Editing a minibinder against a Methanosarcina tetratricopeptide repeat protein

The target is a tetratricopeptide repeat protein from Methanosarcina, or possibly one domain of it: MEKNPKRKTDRTAQKGLPEKVGKEGRKGKAAGKGIDKTRDTAHDRLSKALAAHEKALGKNPEDAAAWAGKAAVFLRHRMYRASLKAIEKALEIEPDDPGYLYEKSFVLLQLDREEDALQALDRLLEINPDSDKAWNLRTSVLCRLISTKKPLLPLKEPLPTTRSLQAPGMQKALCSLVWEVTKMQ

The starting minibinder is: SDERNRMIDEMLEIVDRNQERFQRQKARYTELIAAAEAAEDDDDDPDDDPDPEEVEYLNELWEEQFQLTDFLEFLRSARRVLLDLRAAQ

Computed backbone of the complex, before any changes:
Amino acid sequence: MEKNPKRKTDRTAQKGLPEKVGKEGRKGKAAGKGIDKTRDTAHDRLSKALAAHEKALGKNPEDAAAWAGKAAVFLRHRMYRASLKAIEKALEIEPDDPGYLYEKSFVLLQLDREEDALQALDRLLEINPDSDKAWNLRTSVLCRLISTKKPLLPLKEPLPTTRSLQAPGMQKALCSLVWEVTKMQ
Amino acid sequence: SDERNRMIDEMLEIVDRNQERFQRQKARYTELIAAAEAAEDDDDDPDDDPDPEEVEYLNELWEEQFQLTDFLEFLRSARRVLLDLRAAQ
């Protein structure tokens, strides 16, 4: 991603209201009128962000990008279950889109569905084996599984790099994962 | 054996070095997220629809920072296991 701040100079439009009091005042000293309107700002922001995508879906319910747009908005607002439903709609339309698979995997991880996240990532990596993003997220899923002491996901092949068959399964996976984490960043 | 302990010590060094690196990266993402959220809140055009590119950018920043949190928790666990293995000798 081109991390460039948006040239939307909208970010320079901090005008009009008394700025002396940050968030604590709610601009209460400035007058209640503007403050009353901003009280519902989070709800209004969510509704506005969804509206453009919902308008596109009203014209074309098979618009995968619009479904993915809704998923991104829900994710921005930490609404993981709604995000998952929306990205699954996008995947019904475009089943092998790597971006949608990545987003689905991340949302599933937020829902503590690590095995389902791995399935979507494995599909993504079949399609795009060179995706550094997908490999990094897969490592994150594995790190979380080991850190929470869930049953070790099988290392499908023994890791002969340690050569120690006496090591407990968790210790063996830990060594392998430390090595992989070191290489990825 | 001494060879095993040398390998454990080498892995502990790797864990410590990466913990410091990931902590710095996570702090940088915290700053980037705060700046992006401040720019979002300073939009004074109430008629403009939110920019989908801005939503995607914020999500990307959170995704990267979240992964660093997982890596840091793993490194904490790895350190504990490695230290226990070393002490068992």

Every structure and binding outcome here is predicted by computation; none is measured.

Step 1. The parent, meaning the best design so far, is the starting binder. What happens with Glu40Arg in its first helix and Glu53Arg, Asn59Thr and Glu63Leu in its second? Glu40 forms a salt bridge with target Arg76, and Glu53 has no lasting contact. Asn59 hydrogen-bonds to the backbone of target Ala72 and Arg76, while Glu63 rests on target Phe106.

Result: The modelled interface deteriorates sharply, with no reliable pose to inspect. Arginine at binder position 40 might repel target Arg76, but any of the edits could be responsible.

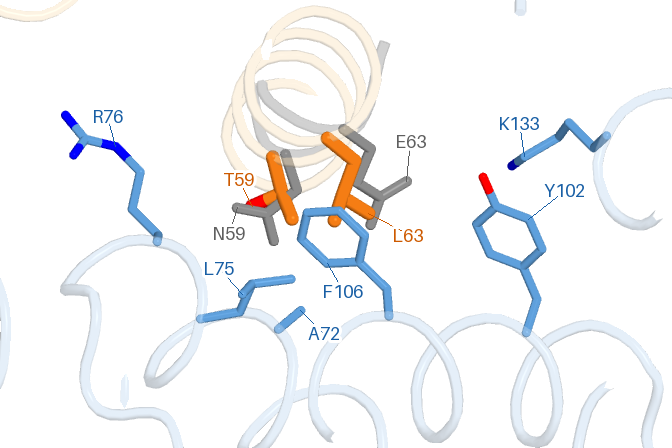
Glu63Leu and Asn59Thr overlaid on the parent's pose near target Ala72, Arg76 and Phe106, with old side chains gray, new ones orange and target residues blue. Only one of the repeated predictions is pictured each time, with dashes for its possible hydrogen bonds; some don't hold up in repeat predictions, and the text doesn't count them.

Step 2. How does the binder fare with Ala39Tyr, Asp44Arg, Asp49Tyr and Phe74Met? Ala39 and the loop's Asp44 have no stable partner, and Asp49 grazes target Lys48 and Ala52. Phe74, in the second helix, lies against target Cys143, Ile146, Leu174, Leu177, Val178 and Val181.

Result: It falls far behind in the prediction and docks differently. Tyr49 meets target Arg45 and Ala49, while Met74 reaches only target Cys143, Cys175 and Val178. A flexible methionine may fill this hydrophobic patch less well than a broad ring.

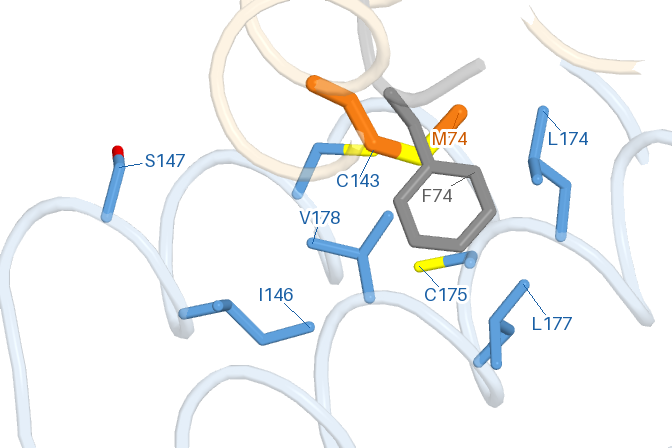
Phe74Met beside target Cys143, Ile146, Leu174 and Val178.

Step 3. What follows from Glu40Ala and Glu63Asp? These glutamates contact target Arg76 and Phe106, respectively.

Result: The variant is far inferior by the score, and its placement is uncertain. Alanine cannot form a salt bridge and aspartate has less reach than glutamate, but their effects cannot be separated.

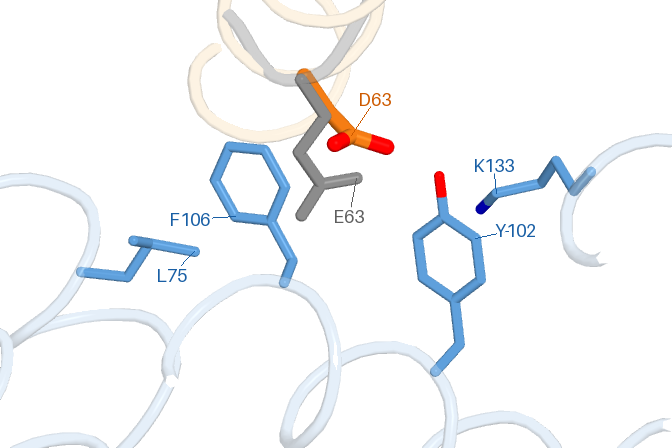
Glu63Asp overlaid on the parent's pose near target Tyr102 and Phe106.

Step 4. What do Asp42Tyr, Pro46Tyr, Asn59Trp and Ala78Tyr do together? Asp42 has no steady partner, the backbone of the loop's Pro46 bonds to target Lys48, Asn59 bonds to the target's backbone, and Ala78 touches target Leu174.

Result: In silico, the design underperforms badly and finds no dependable pose. So many large rings may crowd the interface or disturb the loop.

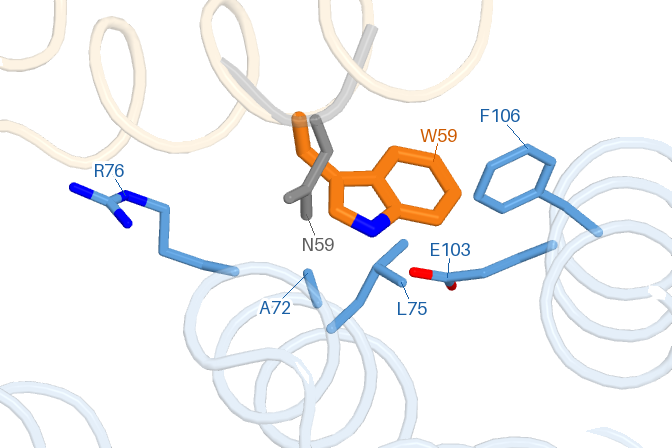
Asn59Trp overlaid on the parent's pose near target Ala72, Leu75 and Arg76.

Step 5. How do Asp42Lys and Gln67Ile compare with the parent? Asp42 makes no lasting contact. Gln67, in the second helix, hydrogen-bonds to target Tyr102 and leans on target Leu137 and Ser140.

Result: The modelled interface improves, and this design becomes the parent. Ile67 gives up the hydrogen bond but sits against target Asn136, Leu137 and Ser140. As the pose shifts, binder Trp62 gains target Leu75 and Tyr80. Lys42 has no steady partner, so nonpolar packing at 67 is the likelier explanation, though neither edit is tested alone.

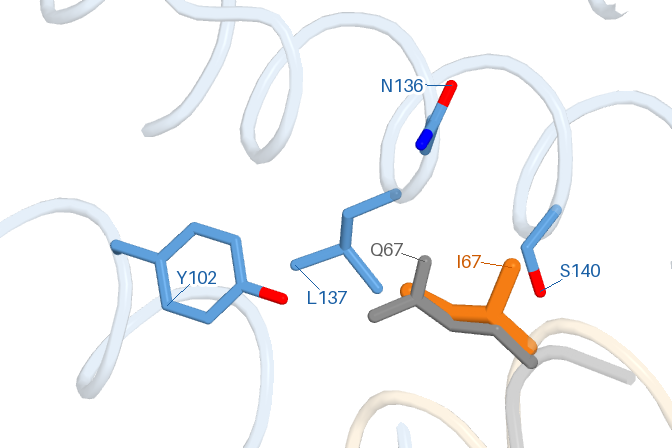
Gln67Ile among target Tyr102, Asn136, Leu137 and Ser140.

Step 6. What about Glu40Ile, Pro46Phe, Glu63Asp and Glu64Gln? Glu40 pairs with target Arg76, and Pro46 bonds through its backbone to target Lys48. Glu63 now lies near the like charge of target Glu103 as well as on Phe106, and Glu64 brushes target Lys133.

Result: This combination comes out far behind in the prediction, with no trustworthy pose. It shares Glu63Asp and the loss of Glu40 with step 3, making both suspects.

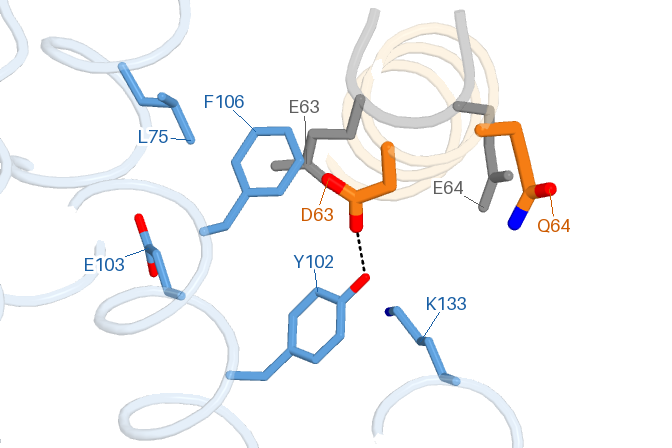
Glu63Asp and Glu64Gln near target Glu103, Phe106 and Lys133.

Step 7. What is the effect of Asp43Ser and Ile67Met? Asp43 is a loop residue without a steady partner, while Ile67 contacts target Asn136, Leu137 and Ser140.

Result: The score is essentially unchanged, and the parent stays. Ser43 finds no partner, and Met67 touches the same residues as isoleucine. This site seems to accept either a branched or an unbranched hydrophobic side chain.

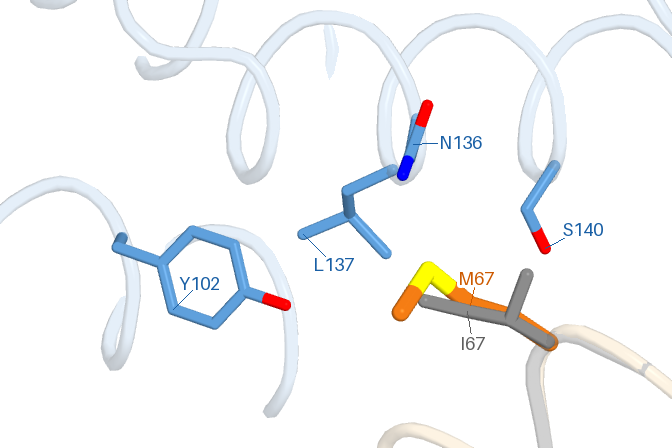
Ile67Met beside target Asn136, Leu137 and Ser140, with the parent overlaid on the new pose.

Step 8. Where do Pro52Leu and Glu63Asp lead? Pro52, early in the second helix, touches target His53. Glu63 rests on target Phe106 near Glu103.

Result: The modelled interface deteriorates greatly. Leu52 adds target Gly69, Asp63 keeps Phe106, and binder Pro46 loses its bond to target Lys48. The contacts offer no clear explanation, but Glu63Asp again accompanies a large drop, this time with Glu40 intact.

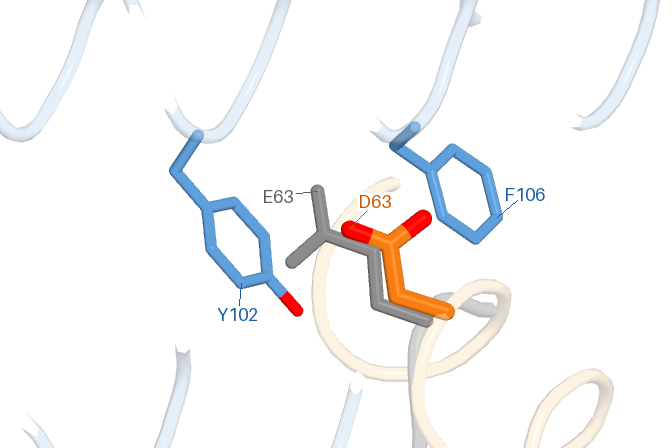
Glu63Asp near target Tyr102 and Phe106, with the parent overlaid on the new pose.

Step 9. What comes of Glu40Leu and Asp70Glu? Glu40 pairs with target Arg76. Asp70, in the second helix, hydrogen-bonds to target Ser140 and forms a salt bridge with target Arg144.

Result: The prediction puts it about level with the parent, which is kept. Leu40 only skims Arg76, so that salt bridge appears dispensable here. Glu70 loses the hydrogen bond but retains the bridge to Arg144, suggesting that either acid can serve.

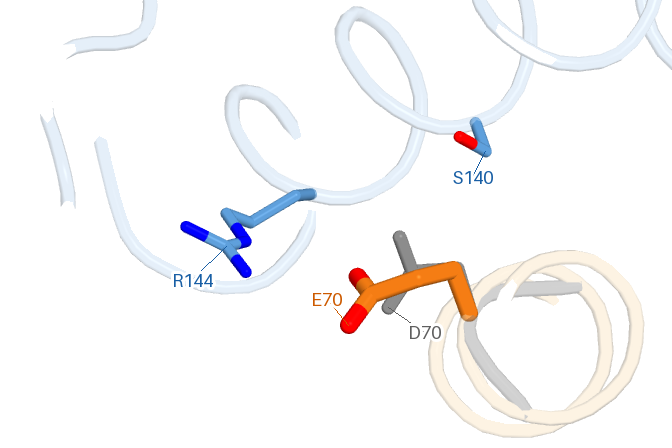
Asp70Glu beside target Ser140 and Arg144, with the parent overlaid on the new pose.

Step 10. How do Ala78Ser and Leu82Gln, late in the second helix, affect the design? In this parent Ala78 has no steady contact, and Leu82 just reaches target Val181.

Result: The variant underperforms by a wide margin in silico. Ser78 grazes target Val181 and Gln82 grazes target Met184. Such faint contacts explain little, though polar groups may suit this nonpolar surface poorly, and serine favors a helix less than alanine does.

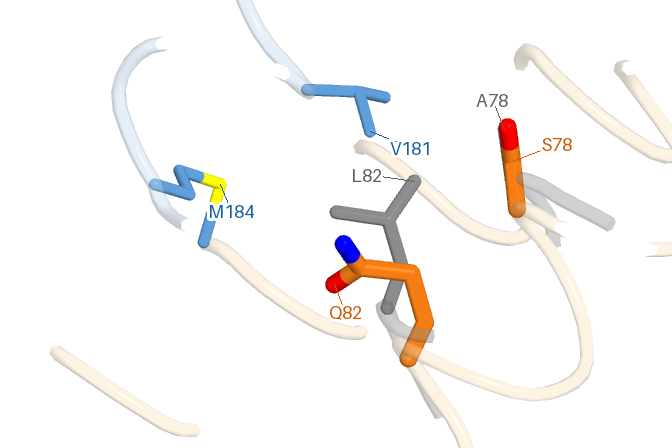
Leu82Gln and Ala78Ser near target Val181 and Met184.

Step 11. What happens with Leu58Tyr and Ile67Asn in the second helix? Leu58 lies along target Arg76, and Ile67 against target Asn136, Leu137 and Ser140.

Result: By the score, this design is far inferior. Tyr58 still meets Arg76, but Asn67 keeps only Ser140, and binder Trp62 loses target Leu75. A short polar side chain at 67 probably cannot cover the surface that isoleucine or methionine does.

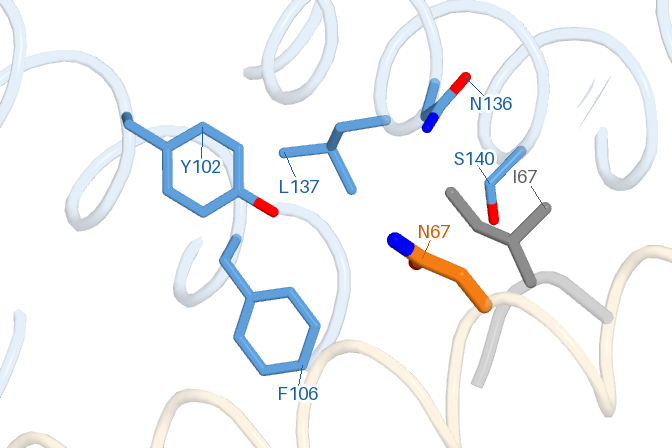
Ile67Asn near target Asn136, Leu137 and Ser140.

Step 12. How does the binder respond to Asp43Gln and Trp62Leu? Asp43 has no stable contact. Trp62, in the second helix, nestles among target Leu75, Arg78, Tyr80, Phe106 and Gln110.

Result: It comes out behind in the prediction. Neither new residue holds a steady contact. Since position 43 has already tolerated serine, the likely cause is that leucine is too small to span the site that the indole ring fills.

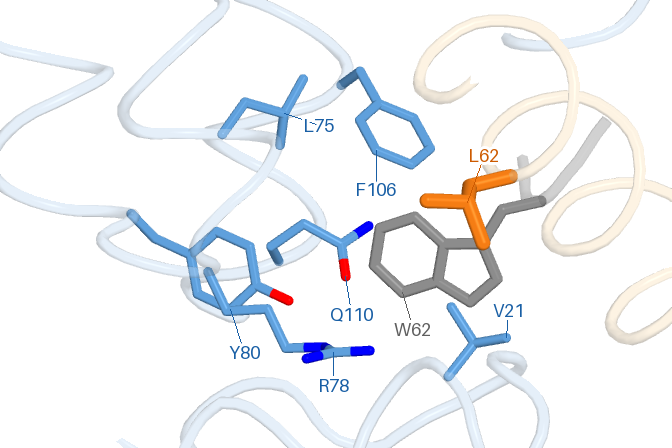
Trp62Leu among target Leu75, Arg78, Tyr80, Phe106 and Gln110.

Step 13. What follows from Met11Lys and Asn18Leu in the first helix, with Glu63Met and Phe71Tyr in the second? Met11 contacts target Leu177 and Val181, and Asn18 brushes target Met170. Glu63 lies on target Phe106 near Glu103, and Phe71 against target Asn136, Thr139, Ser140 and Gln171.

Result: The design outperforms the parent in silico and replaces it. Lys11 meets target Leu177 and Glu180, and Leu18 covers target Met170, Ala173 and Leu174. Met63 lies on target Tyr102 and Phe106, removing an acid from beside Glu103. Tyr71 hydrogen-bonds to target Gln171 and the backbone of Asn136. Wider nonpolar contact, less repulsion and the added hydroxyl could all contribute; none is isolated.

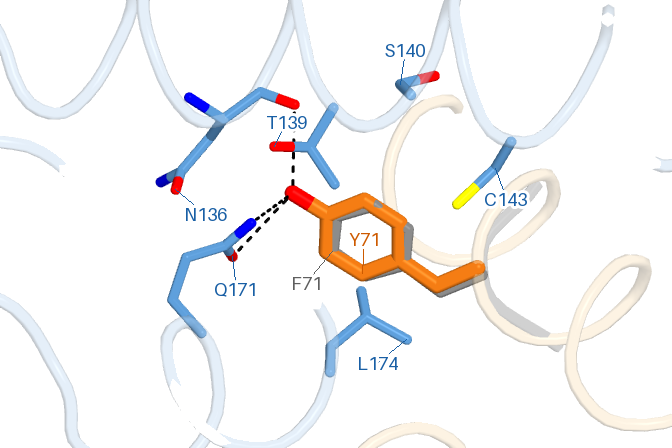
Phe71Tyr near target Asn136, Thr139, Ser140 and Gln171, with the parent overlaid on the new pose.

Step 14. What do Ile8Pro and Asp43Ser do? Ile8, in the first helix, lightly touches target Met184, and Asp43 has no lasting partner.

Result: The modelled interface holds roughly steady, so the parent remains. Neither new residue makes stable contact. Proline usually disrupts helices, but the prediction tolerates it here, perhaps because position 8 is peripheral.

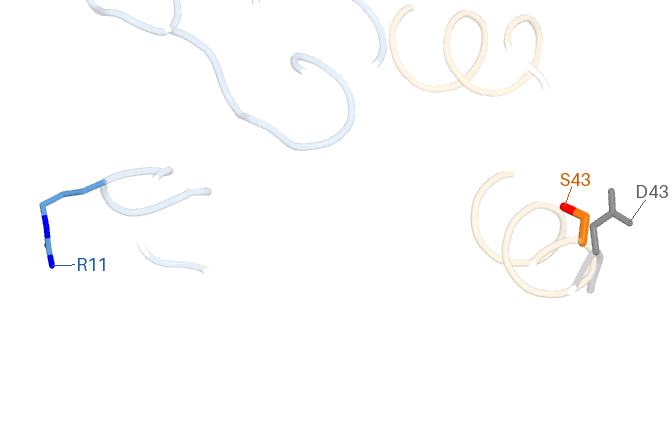
Asp43Ser with target Arg11.

Step 15. How do Lys11Met and Leu58Phe fare? Lys11 contacts target Leu177 and Glu180, while Leu58 rests on target Arg76.

Result: They score about the same as the parent and are not adopted. Met11 keeps both partners and adds target Met184, and Phe58 stays on Arg76. This suggests that lysine is not essential to the gain in step 13, and that position 58 has room for a ring.

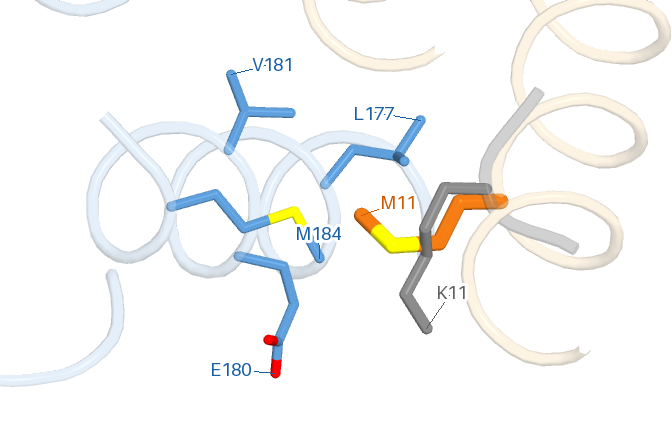
Lys11Met beside target Leu177, Glu180 and Met184.

Step 16. What about Ala35Gly, Pro46Asp, Asn59Trp and Leu75Trp? Ala35 has no steady contact, and the backbone of Pro46 bonds to target Lys48. Asn59 bonds to the backbone of target Ala72 and Arg76, and Leu75 grazes target Leu174 and Leu177.

Result: The prediction leaves this variant far behind. Asp46 loses its partner, and Trp59 retains only target Leu75, without the hydrogen bonds. Trp75 presses on target Leu174 and Leu177, but binder Leu18 and Phe22 lose Leu174. The new ring may displace existing packing, while glycine may weaken the first helix.

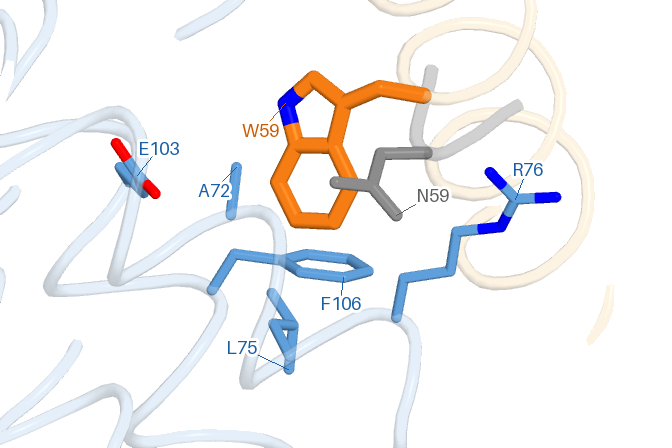
Asn59Trp near target Ala72, Leu75 and Arg76.

Step 17. What is the effect of Lys42Glu and Arg80Ile? Lys42 has no stable partner, and Arg80, in the second helix, sits near the like charge of target Lys150.

Result: In silico the variant roughly ties the parent, which stays. Neither new residue makes steady contact. The repulsion at 80 seems minor, and tolerance of a reversed charge at 42 supports Gln67Ile as the useful edit in step 5.

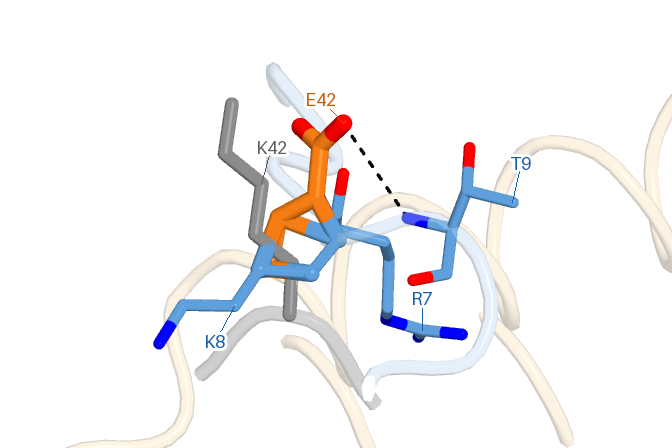
Lys42Glu with target Arg7, Lys8 and Thr9, the parent overlaid on the new pose.

Step 18. Where do Ala35Leu, Ile67Lys, Phe74Leu and Ala78Leu take the design? Ala35 has no lasting contact, and Ile67 meets target Asn136, Leu137 and Ser140. Phe74 covers target Cys143, Ile146, Leu174, Leu177 and Val178, and Ala78 touches target Val181.

Result: The variant is inferior by the score. Leu35 finds no partner, Lys67 only skims the target, and Leu74 keeps just target Leu174 and Val178. Leu78 spreads over target Leu177, Val178 and Val181, apparently too little to offset the thinner packing at 67 and 74.

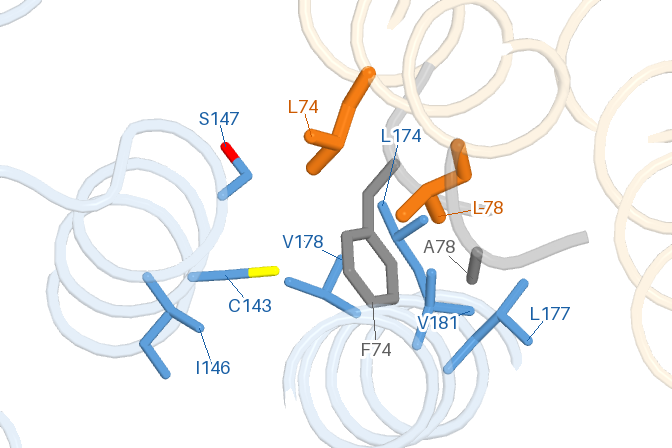
Phe74Leu and Ala78Leu near target Cys143, Ile146, Leu174, Val178 and Val181.

The best design overall comes from step 13 and carries Met11Lys, Asn18Leu, Asp42Lys, Glu63Met, Gln67Ile and Phe71Tyr. It is far ahead of the start in the prediction, with a confidently modelled interface.

Its sequence is: SDERNRMIDEKLEIVDRLQERFQRQKARYTELIAAAEAAEDKDDDPDDDPDPEEVEYLNELWMEQFILTDYLEFLRSARRVLLDLRAAQ

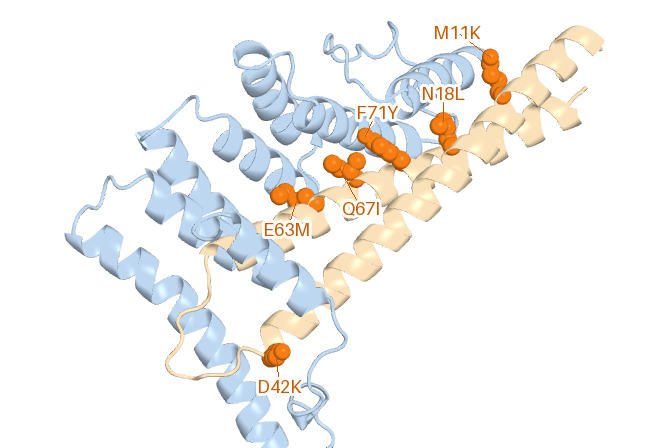
The final complex, with the target pale blue, the binder pale orange and side chains that differ from the start as orange spheres.

The predictions favor a binder whose second helix lays large nonpolar side chains across this target's helices. Trp62 fills the site around target Tyr80 and Phe106, with Met63 and Phe66 also on Phe106. Isoleucine or methionine at 67 covers target Leu137, and Phe74 spans the patch from target Cys143 to Val178. From the first helix, Leu18 and Phe22 cover target Met170 and Leu174.

The favored polar groups have specific partners: binder Asn59 with the target's backbone, an acid at 70 with target Arg144, and Tyr71 with target Asn136 and Gln171. Binder positions 11, 42, 43 and 80 appear permissive.

The predictions argue against smaller side chains at 62 or 74, tryptophan at 59, aspartate at 63, asparagine or lysine at 67, polar replacements at 78 and 82 together, and replacing Pro46. Each was tried alongside other edits, so these cautions remain inferences.